# Side-chain changes in a minibinder against a ubiquitin-like domain-containing protein

The target was a ubiquitin-like domain-containing protein from Pooideae: MQIYVMETRARWTIALEVDSLDTIDEVKSKIQVKEGFPKVQQCLIFDNKQLDDGKFTLADHNIWRESTILLVLLQPSPTRGTTMRICVRTMDGKEIPLDVESSDTVDDVKMKIYEKDGTRPVQQRLIHEGIRLLDDYTLADYEIEKGDIRSSI

The starting design was a 72-residue minibinder: NPLPNGTPREREKERLRQPIAETTMVLKMLSSVLSKMKKNGGDPPVIAVAEDDFDWNAEKLAQFKARAAALN

Here is the predicted structure of the unmutated complex.
């Protein structure tokens, strides 16, 4: 079935293909895959209630086809960064080791890549585990603590 | 398919109708959500963001309405 997700500030609405047995967590994952917003920063609201338990289903909340869910996007968390080492793999197979902090934004990471590789941040599209990473969110927002990030330049 | 009807002023007023309606709807939904969350002890960070979003949309609505009024 199709539902709609409306983001409260940009006034954009997306259509999302879901099943009535999908959990709220699965719906958030689908939004992250489609739009890139980190799951931990998504607050979903339906029928004036926050959908705050990710284990409940759309059916549990009486959400059916053509329903509109509000999306409120939280700000990136202001936490101390934890240093970590990541590897960025380019499309041509080059591996770029980076020292980063979990509090670095994706744009900060693109700048570190630029300093080592020379590819400008605007030309970079960073992907982690199939998720396109948005510039304004931190690595911590995407729960990146280890593993490879891919660049699709 | 026919060309758009009306003067440039009339077309601009028509173009403003949808943003005004959408922003008004969002404000109504946020007002209702905020009222319920404050009454029932909702999550303070979510309440704070929803209040900021309400204020932002209220400013946008005022801007849209002022633009529409200037075209009369």
């Amino acid at each position: 079935m199709q539902i709609y997700v409306m983001e409260t500030r940009a006034r954009w609405t997306i259509a999302l293909e879901v099943d009535s047995l999908d959990t709220i967590d699965e719906v958030k994952s689908k939004i992250q895959v489609k739009e890139g917003f980190p799951k931990v920063q998504q607050c979903l609201i339906f029928d004036n209630k926050q959908l705050d338990d990710g284990k409940f289903t759309l059916a549990d909340h009486n959400i059916w086809r053509e329903s509109t869910i509000l999306l409120v996007l939280l700000q990136p968390s202001p936490t101390r960064g934890t240093t970590m080492r990541i590897c960025v793999r380019t499309m041509d197979g080059k591996e770029i080791p980076l020292d980063v902090e979990s509090s670095d934004t994706v744009d900060d990471v693109k700048m570190k890549i630029y300093e080592k590789d020379g590819t400008r941040p605007v030309q970079q599209r960073l992907i982690h585990e199939g998720i396109r990473l948005l510039d304004d969110y931190t690595l911590a927002d995407y729960e990146i603590e280890k593993g490879d990030i891919r660049s699709s330049i | 398919n026919p060309l758009p009807n009306g003067t440039p002023r009339e077309r601009e007023k028509e173009r403003l109708r949808q943003p005004i309606a959408e922003t008004t709807m969002v404000l109504k939904m946020l007002s209702s959500v905020l009222s319920k969350m404050k009454k029932n002890g909702g999550d303070p960070p979510v309440i704070a963001v929803a209040e900021d979003d309400f204020d932002w949309n209220a400013e946008k609505l005022a801007q849209f309405k002022a633009r529409a009024a200037a075209l009369n």

The site comprised a largely hydrophobic strand surface on the target (M6, C43, I45, L70 and V72), bordered by loops bearing T8, R9, R11, N48 and K49. The binder covered it with helices 1 and 2. All structures were computed, and the effect of each change was inferred from the predicted interface rather than measured. Each step modified the best design so far, termed the parent sequence.

## L30Q

The binder was modified through L30Q, and its predicted affinity fell. In helix 1, L30 had rested against target T8, whereas the glutamine variant could not be placed reliably. A polar amide probably suited this nonpolar contact less well, and leucine was kept.

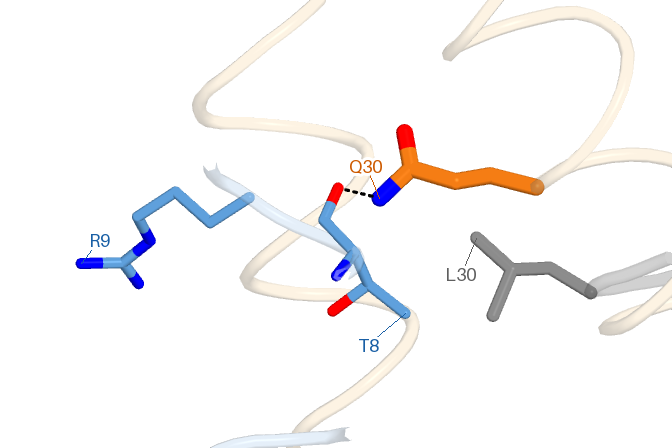
L30Q beside target T8 and R9, with the old side chain gray, the new one orange and target residues blue. Here and below, any dashes link polar atoms that lie close in one sampled model; only those that persist from model to model count as bonds in the text.

## E22A

When the binder took on E22A, its expected engagement was impaired. E22, in helix 1, had only grazed target R11, yet alanine left the binding arrangement uncertain. So marginal a contact did not readily explain the loss.

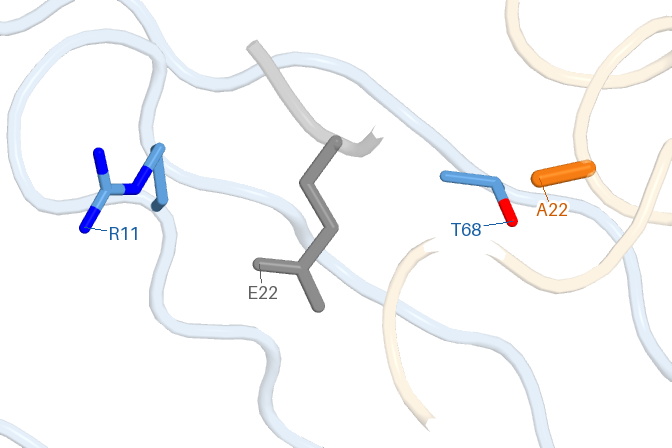
E22A, laid onto the earlier pose, with target R11 and T68.

## K36Y

The binder carrying K36Y outperformed the parent sequence in predicted binding. At this helix 1 position, lysine had touched target N48, while tyrosine lay against both N48 and K49. The ring plausibly offered the loop a broader surface while removing a positive charge near target K49. The change was carried forward.

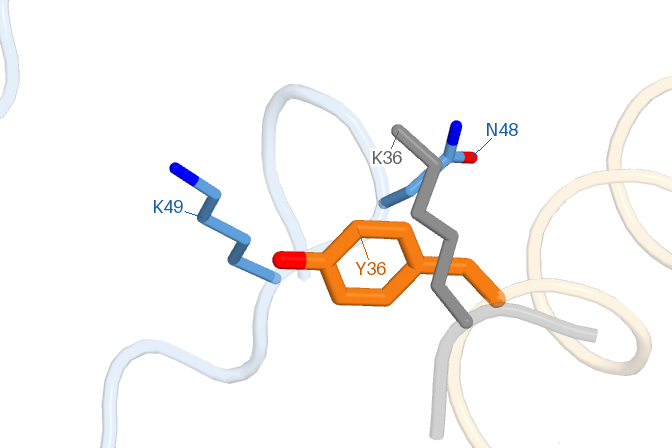
K36Y with target N48 and K49.

## L30F

Engineered into the parent sequence, L30F greatly loosened modelled binding. Leucine's contact with target T8 gave way to an unresolved complex. Together with L30Q, this suggested that the position required both nonpolar character and a modest size.

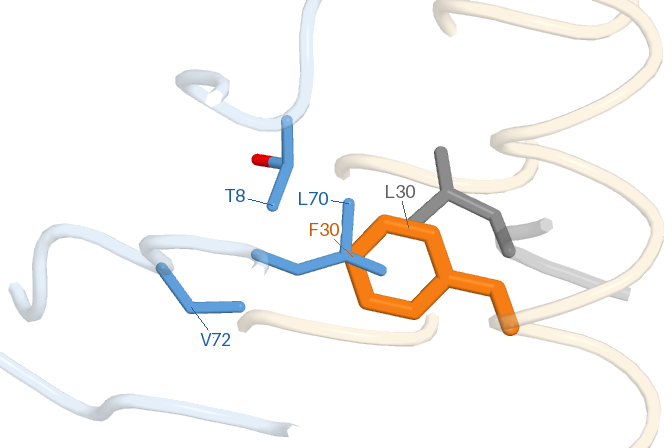
L30F with target T8, L70 and V72.

## V49Y

With V49Y, predicted affinity fell sharply. V49, in helix 2, had sat against target V72 and L74, and no dependable arrangement emerged for tyrosine. The ring may have been too large for this hydrophobic patch.

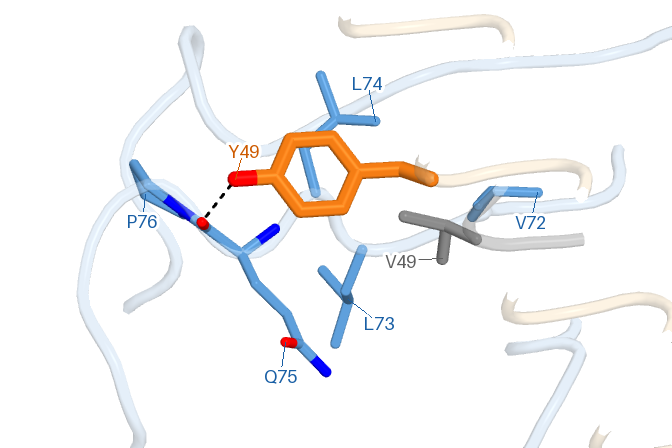
V49Y beside target residues V72 to P76.

## S32A

Once the binder acquired S32A, its expected engagement weakened. The serine, in helix 1, had formed a hydrogen bond with target N48, which alanine merely brushed. Loss of the hydroxyl was the likely cause.

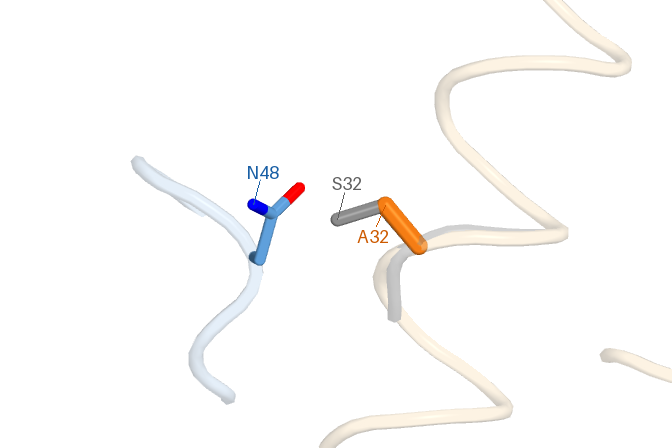
S32A and target N48, with the old binder laid onto the new pose.

## W56F

The W56F variant far surpassed the parent sequence in predicted binding and replaced it. Both rings, on helix 2, leaned on target R9. Elsewhere, the backbone of binder V33 gained a hydrogen bond to target N48, binder D53 gained contact with target R9, and binder N57 formed a hydrogen bond to target R11. The smaller ring may have let both helices settle more closely.

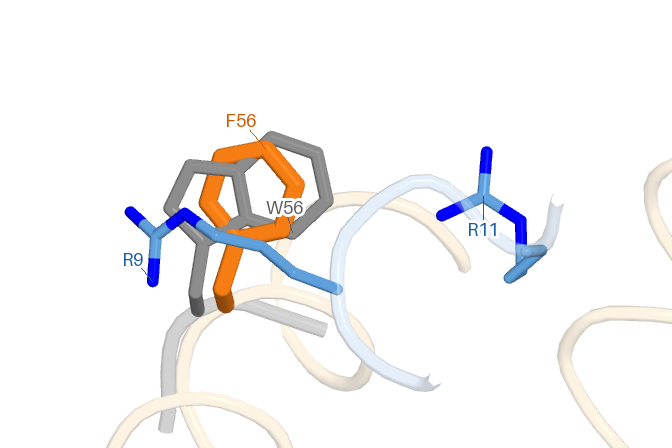
W56F with target R9 and R11.

## D53E

Introduced into the parent sequence, D53E severely loosened modelled binding. D53, in helix 2, had touched target T8 and R9, forming a hydrogen bond with the former and a salt bridge with the latter, despite the nearby negative charge of target E7. Glutamate gave no trustworthy placement. Since the charge was conserved, the extra length was probably responsible.

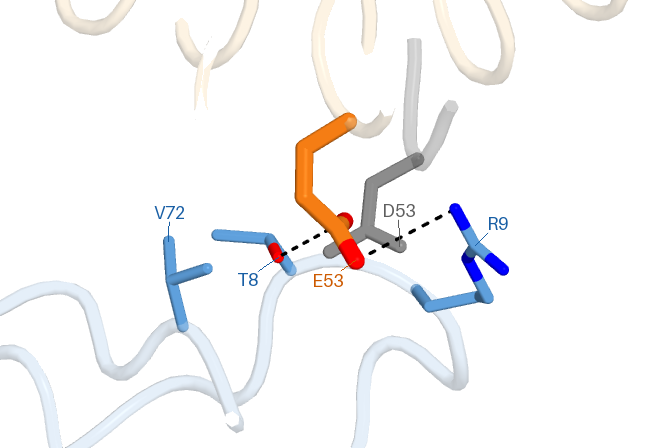
D53E with target T8, R9 and V72.

## S32P

Modification through S32P lowered predicted affinity. Proline scarcely reached target N48, and the hydrogen bonds to that residue from binder S32 and V33 disappeared, although binder M29 gained contact with target T68. As with alanine, the missing hydroxyl offered an explanation, and proline may also have strained the helix.

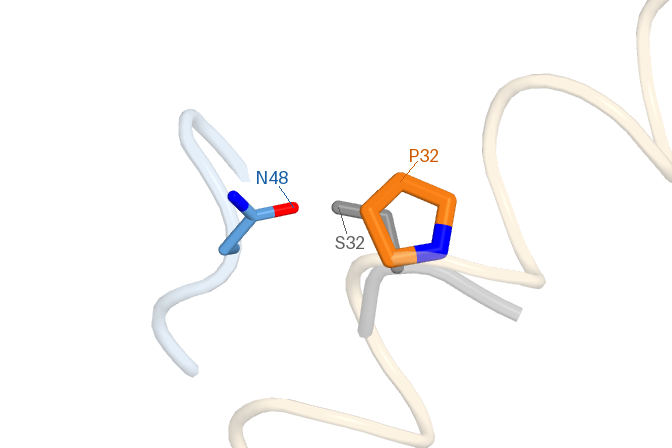
S32P with target N48.

## M29G

When the binder took on M29G, its expected engagement was greatly impaired. M29, in helix 1, had covered target L70, whereas glycine only skimmed target I45 and N48. Binder V26, L30 and S32 also lost interactions, and a new salt bridge from binder D52 to target R9 did not compensate. Methionine thus appeared to anchor the helix on the strands.

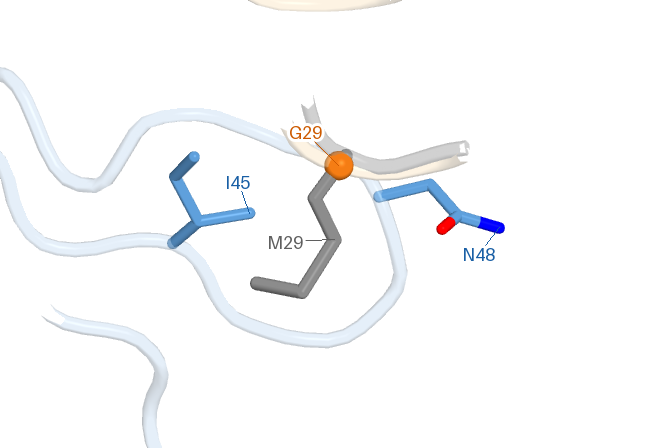
M29G with target I45 and N48, the old binder laid onto the new pose.

## V49M

The binder carrying V49M underperformed the parent sequence in predicted binding. Its contacts shifted from target V72 and L74 to L74 and Q75. Binder M37 gained contacts with target I45 and Q50, but binder D53 and N57 lost packing against target R9 and R11, respectively. As with tyrosine, a larger residue seemed to fit less well than valine.

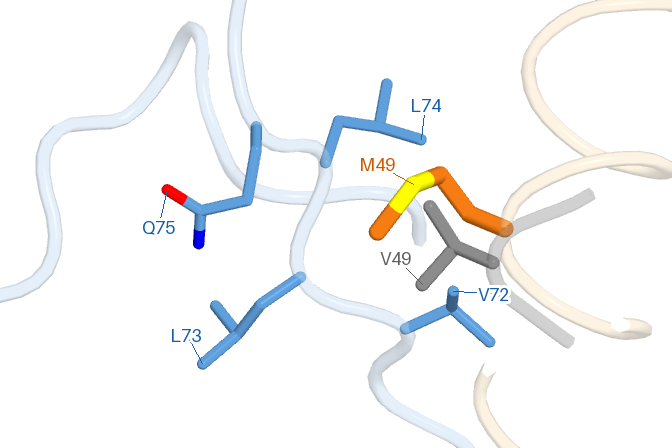
V49M beside target residues V72 to Q75.

## D53I

Built into the parent sequence, D53I loosened modelled binding. Isoleucine still touched target T8 and R9 but could supply neither the hydrogen bond nor the salt bridge. Binder D52 formed its own salt bridge with target R9, perhaps cushioning the loss.

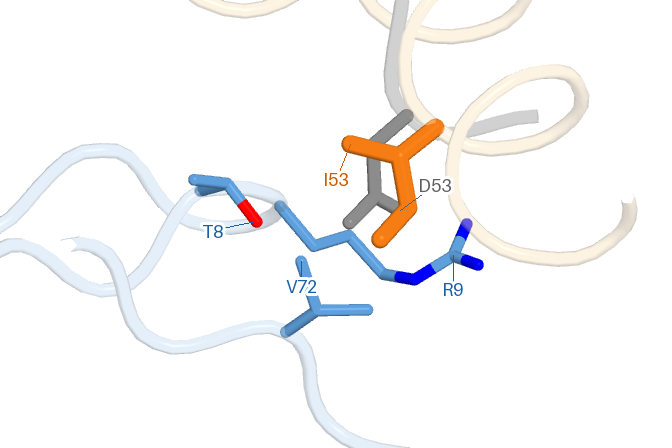
D53I with target T8, R9 and V72.

## N57Y

With N57Y, predicted affinity dropped steeply. N57, in helix 2, had made hydrogen bonds to the target's T8 backbone and R11. Tyrosine bonded to the backbone of target T8 and R9 and still touched R11, but binder T23 lost contact with target R11, as did binder M25 and V26 with target M6. The bulky ring may have displaced helix 1.

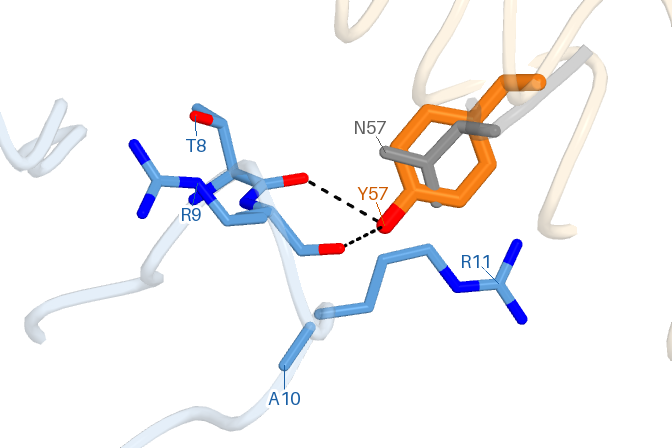
N57Y beside target residues T8 to R11.

## V33K

On acquiring V33K, the binder was expected to engage far more weakly. V33, in helix 1, had nestled against target I45 and N48, and the lysine variant had no reliable docked position. A long, charged side chain was probably costly to bury against target I45.

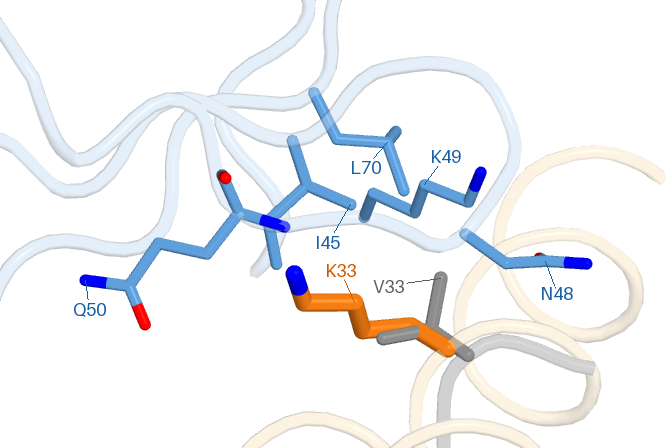
V33K, laid onto the earlier pose, with target I45, N48, K49, Q50 and L70.

## V46S

The V46S variant fell far short of the parent sequence in predicted binding. V46, in helix 2, had met target C43, while serine left the complex poorly defined. This part of the strand surface apparently needed a nonpolar partner.

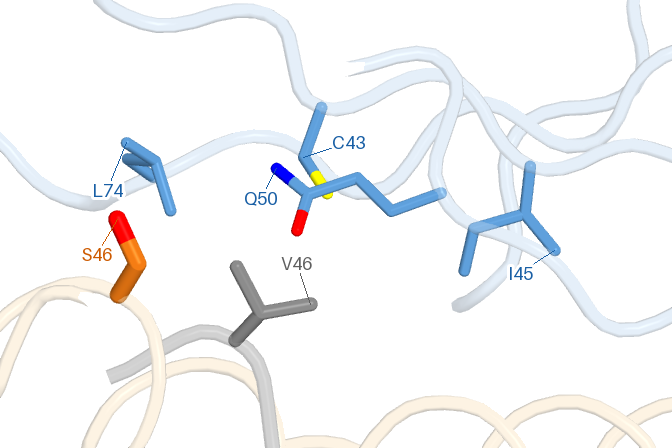
V46S with target C43, I45, Q50 and L74.

## D53L

Engineered into the parent sequence, D53L greatly weakened modelled binding. Leucine touched target T8, R9 and V72 but lacked aspartate's polar bonds, and binder L30, V33 and N57 lost interactions. Unlike with isoleucine, no substitute salt bridge appeared. The replacements at this position together suggested that both aspartate's charge and its short reach mattered.

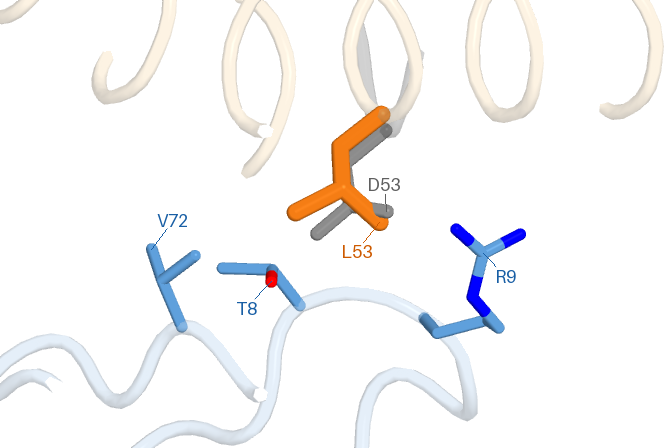
D53L with target T8, R9 and V72.

## V26E

The binder was modified through V26E, and its predicted affinity fell sharply. V26, in helix 1, had contacted target M6, T8 and R11, of which glutamate retained only M6. Hydrogen bonds from binder V33 to target N48 and from binder N57 to target R11 also vanished. Despite the nearby arginine, the site seemed to favor a compact nonpolar residue.

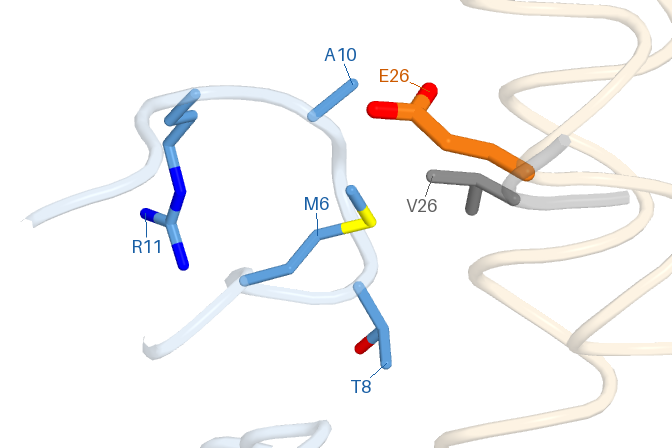
V26E with target M6, T8, A10 and R11.

## Y36N

When the binder took on Y36N, its expected engagement declined. Asparagine kept contact with target N48 and added a hydrogen bond to its backbone, but no longer reached target K49. Binder V33 also lost its bond to target N48. Consistent with K36Y, broad coverage of this loop appeared more valuable than the added hydrogen bond.

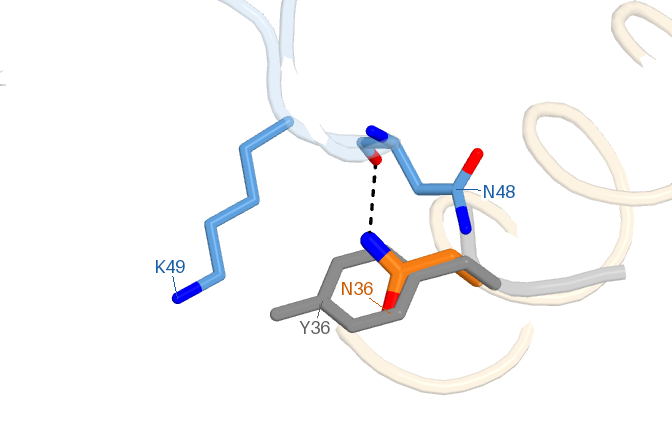
Y36N with target N48 and K49.

## E22H

The binder carrying E22H outperformed the parent sequence in predicted binding, and the change was kept. Where glutamate had only grazed target R11, histidine lay against target M6, R11 and W12 and formed a hydrogen bond to the A10 backbone. Binder T23 and D53 lost some packing, while the backbone of binder D52 gained a hydrogen bond to target R9. The ring probably filled a space that neither glutamate nor alanine used well.

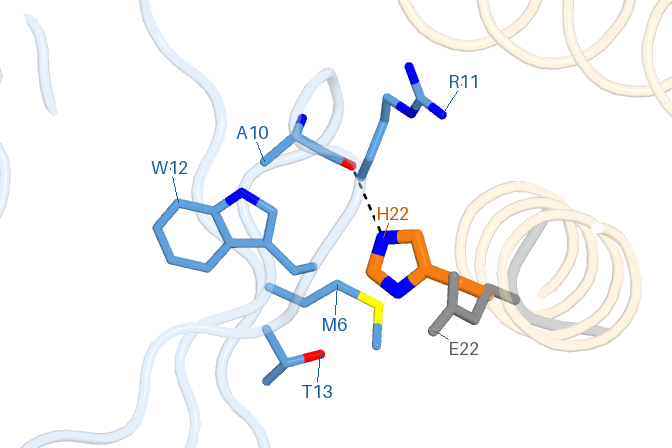
E22H with target M6 and residues A10 to T13.

## The design combining E22H, K36Y and W56F

The best design of the series, predicted to bind far better than the start, had this sequence: NPLPNGTPREREKERLRQPIAHTTMVLKMLSSVLSYMKKNGGDPPVIAVAEDDFDFNAEKLAQFKARAAALN

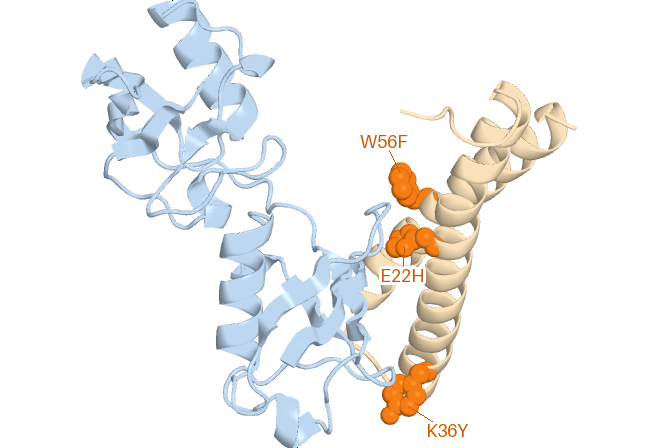
The whole final complex, with the target pale blue, the binder pale orange and side chains differing from the start as orange spheres.

## What the predictions favored

The predictions favored a nonpolar binder core of closely matched sizes. On helix 1, M29 spanned target M6, T68 and L70, V26 and L30 met target T8, and V33 covered target I45. On helix 2, V46 met target C43, and V49 met target V72 and L74.

Around this core, short polar side chains were preferred: binder S32 for target N48, D53 for target T8 and R9, and N57 for the target's T8 backbone. Rings suited the edges, with binder H22 against target M6, R11 and W12, Y36 along target N48 and K49, and F56, rather than tryptophan, against target R9.

The predictions argued against charged or polar residues at binder positions 26, 30, 33 and 46, added bulk at 30, 49 and 57, removal of the side chain at 29 or the hydroxyl at 32, and a longer or nonpolar replacement for the aspartate at 53.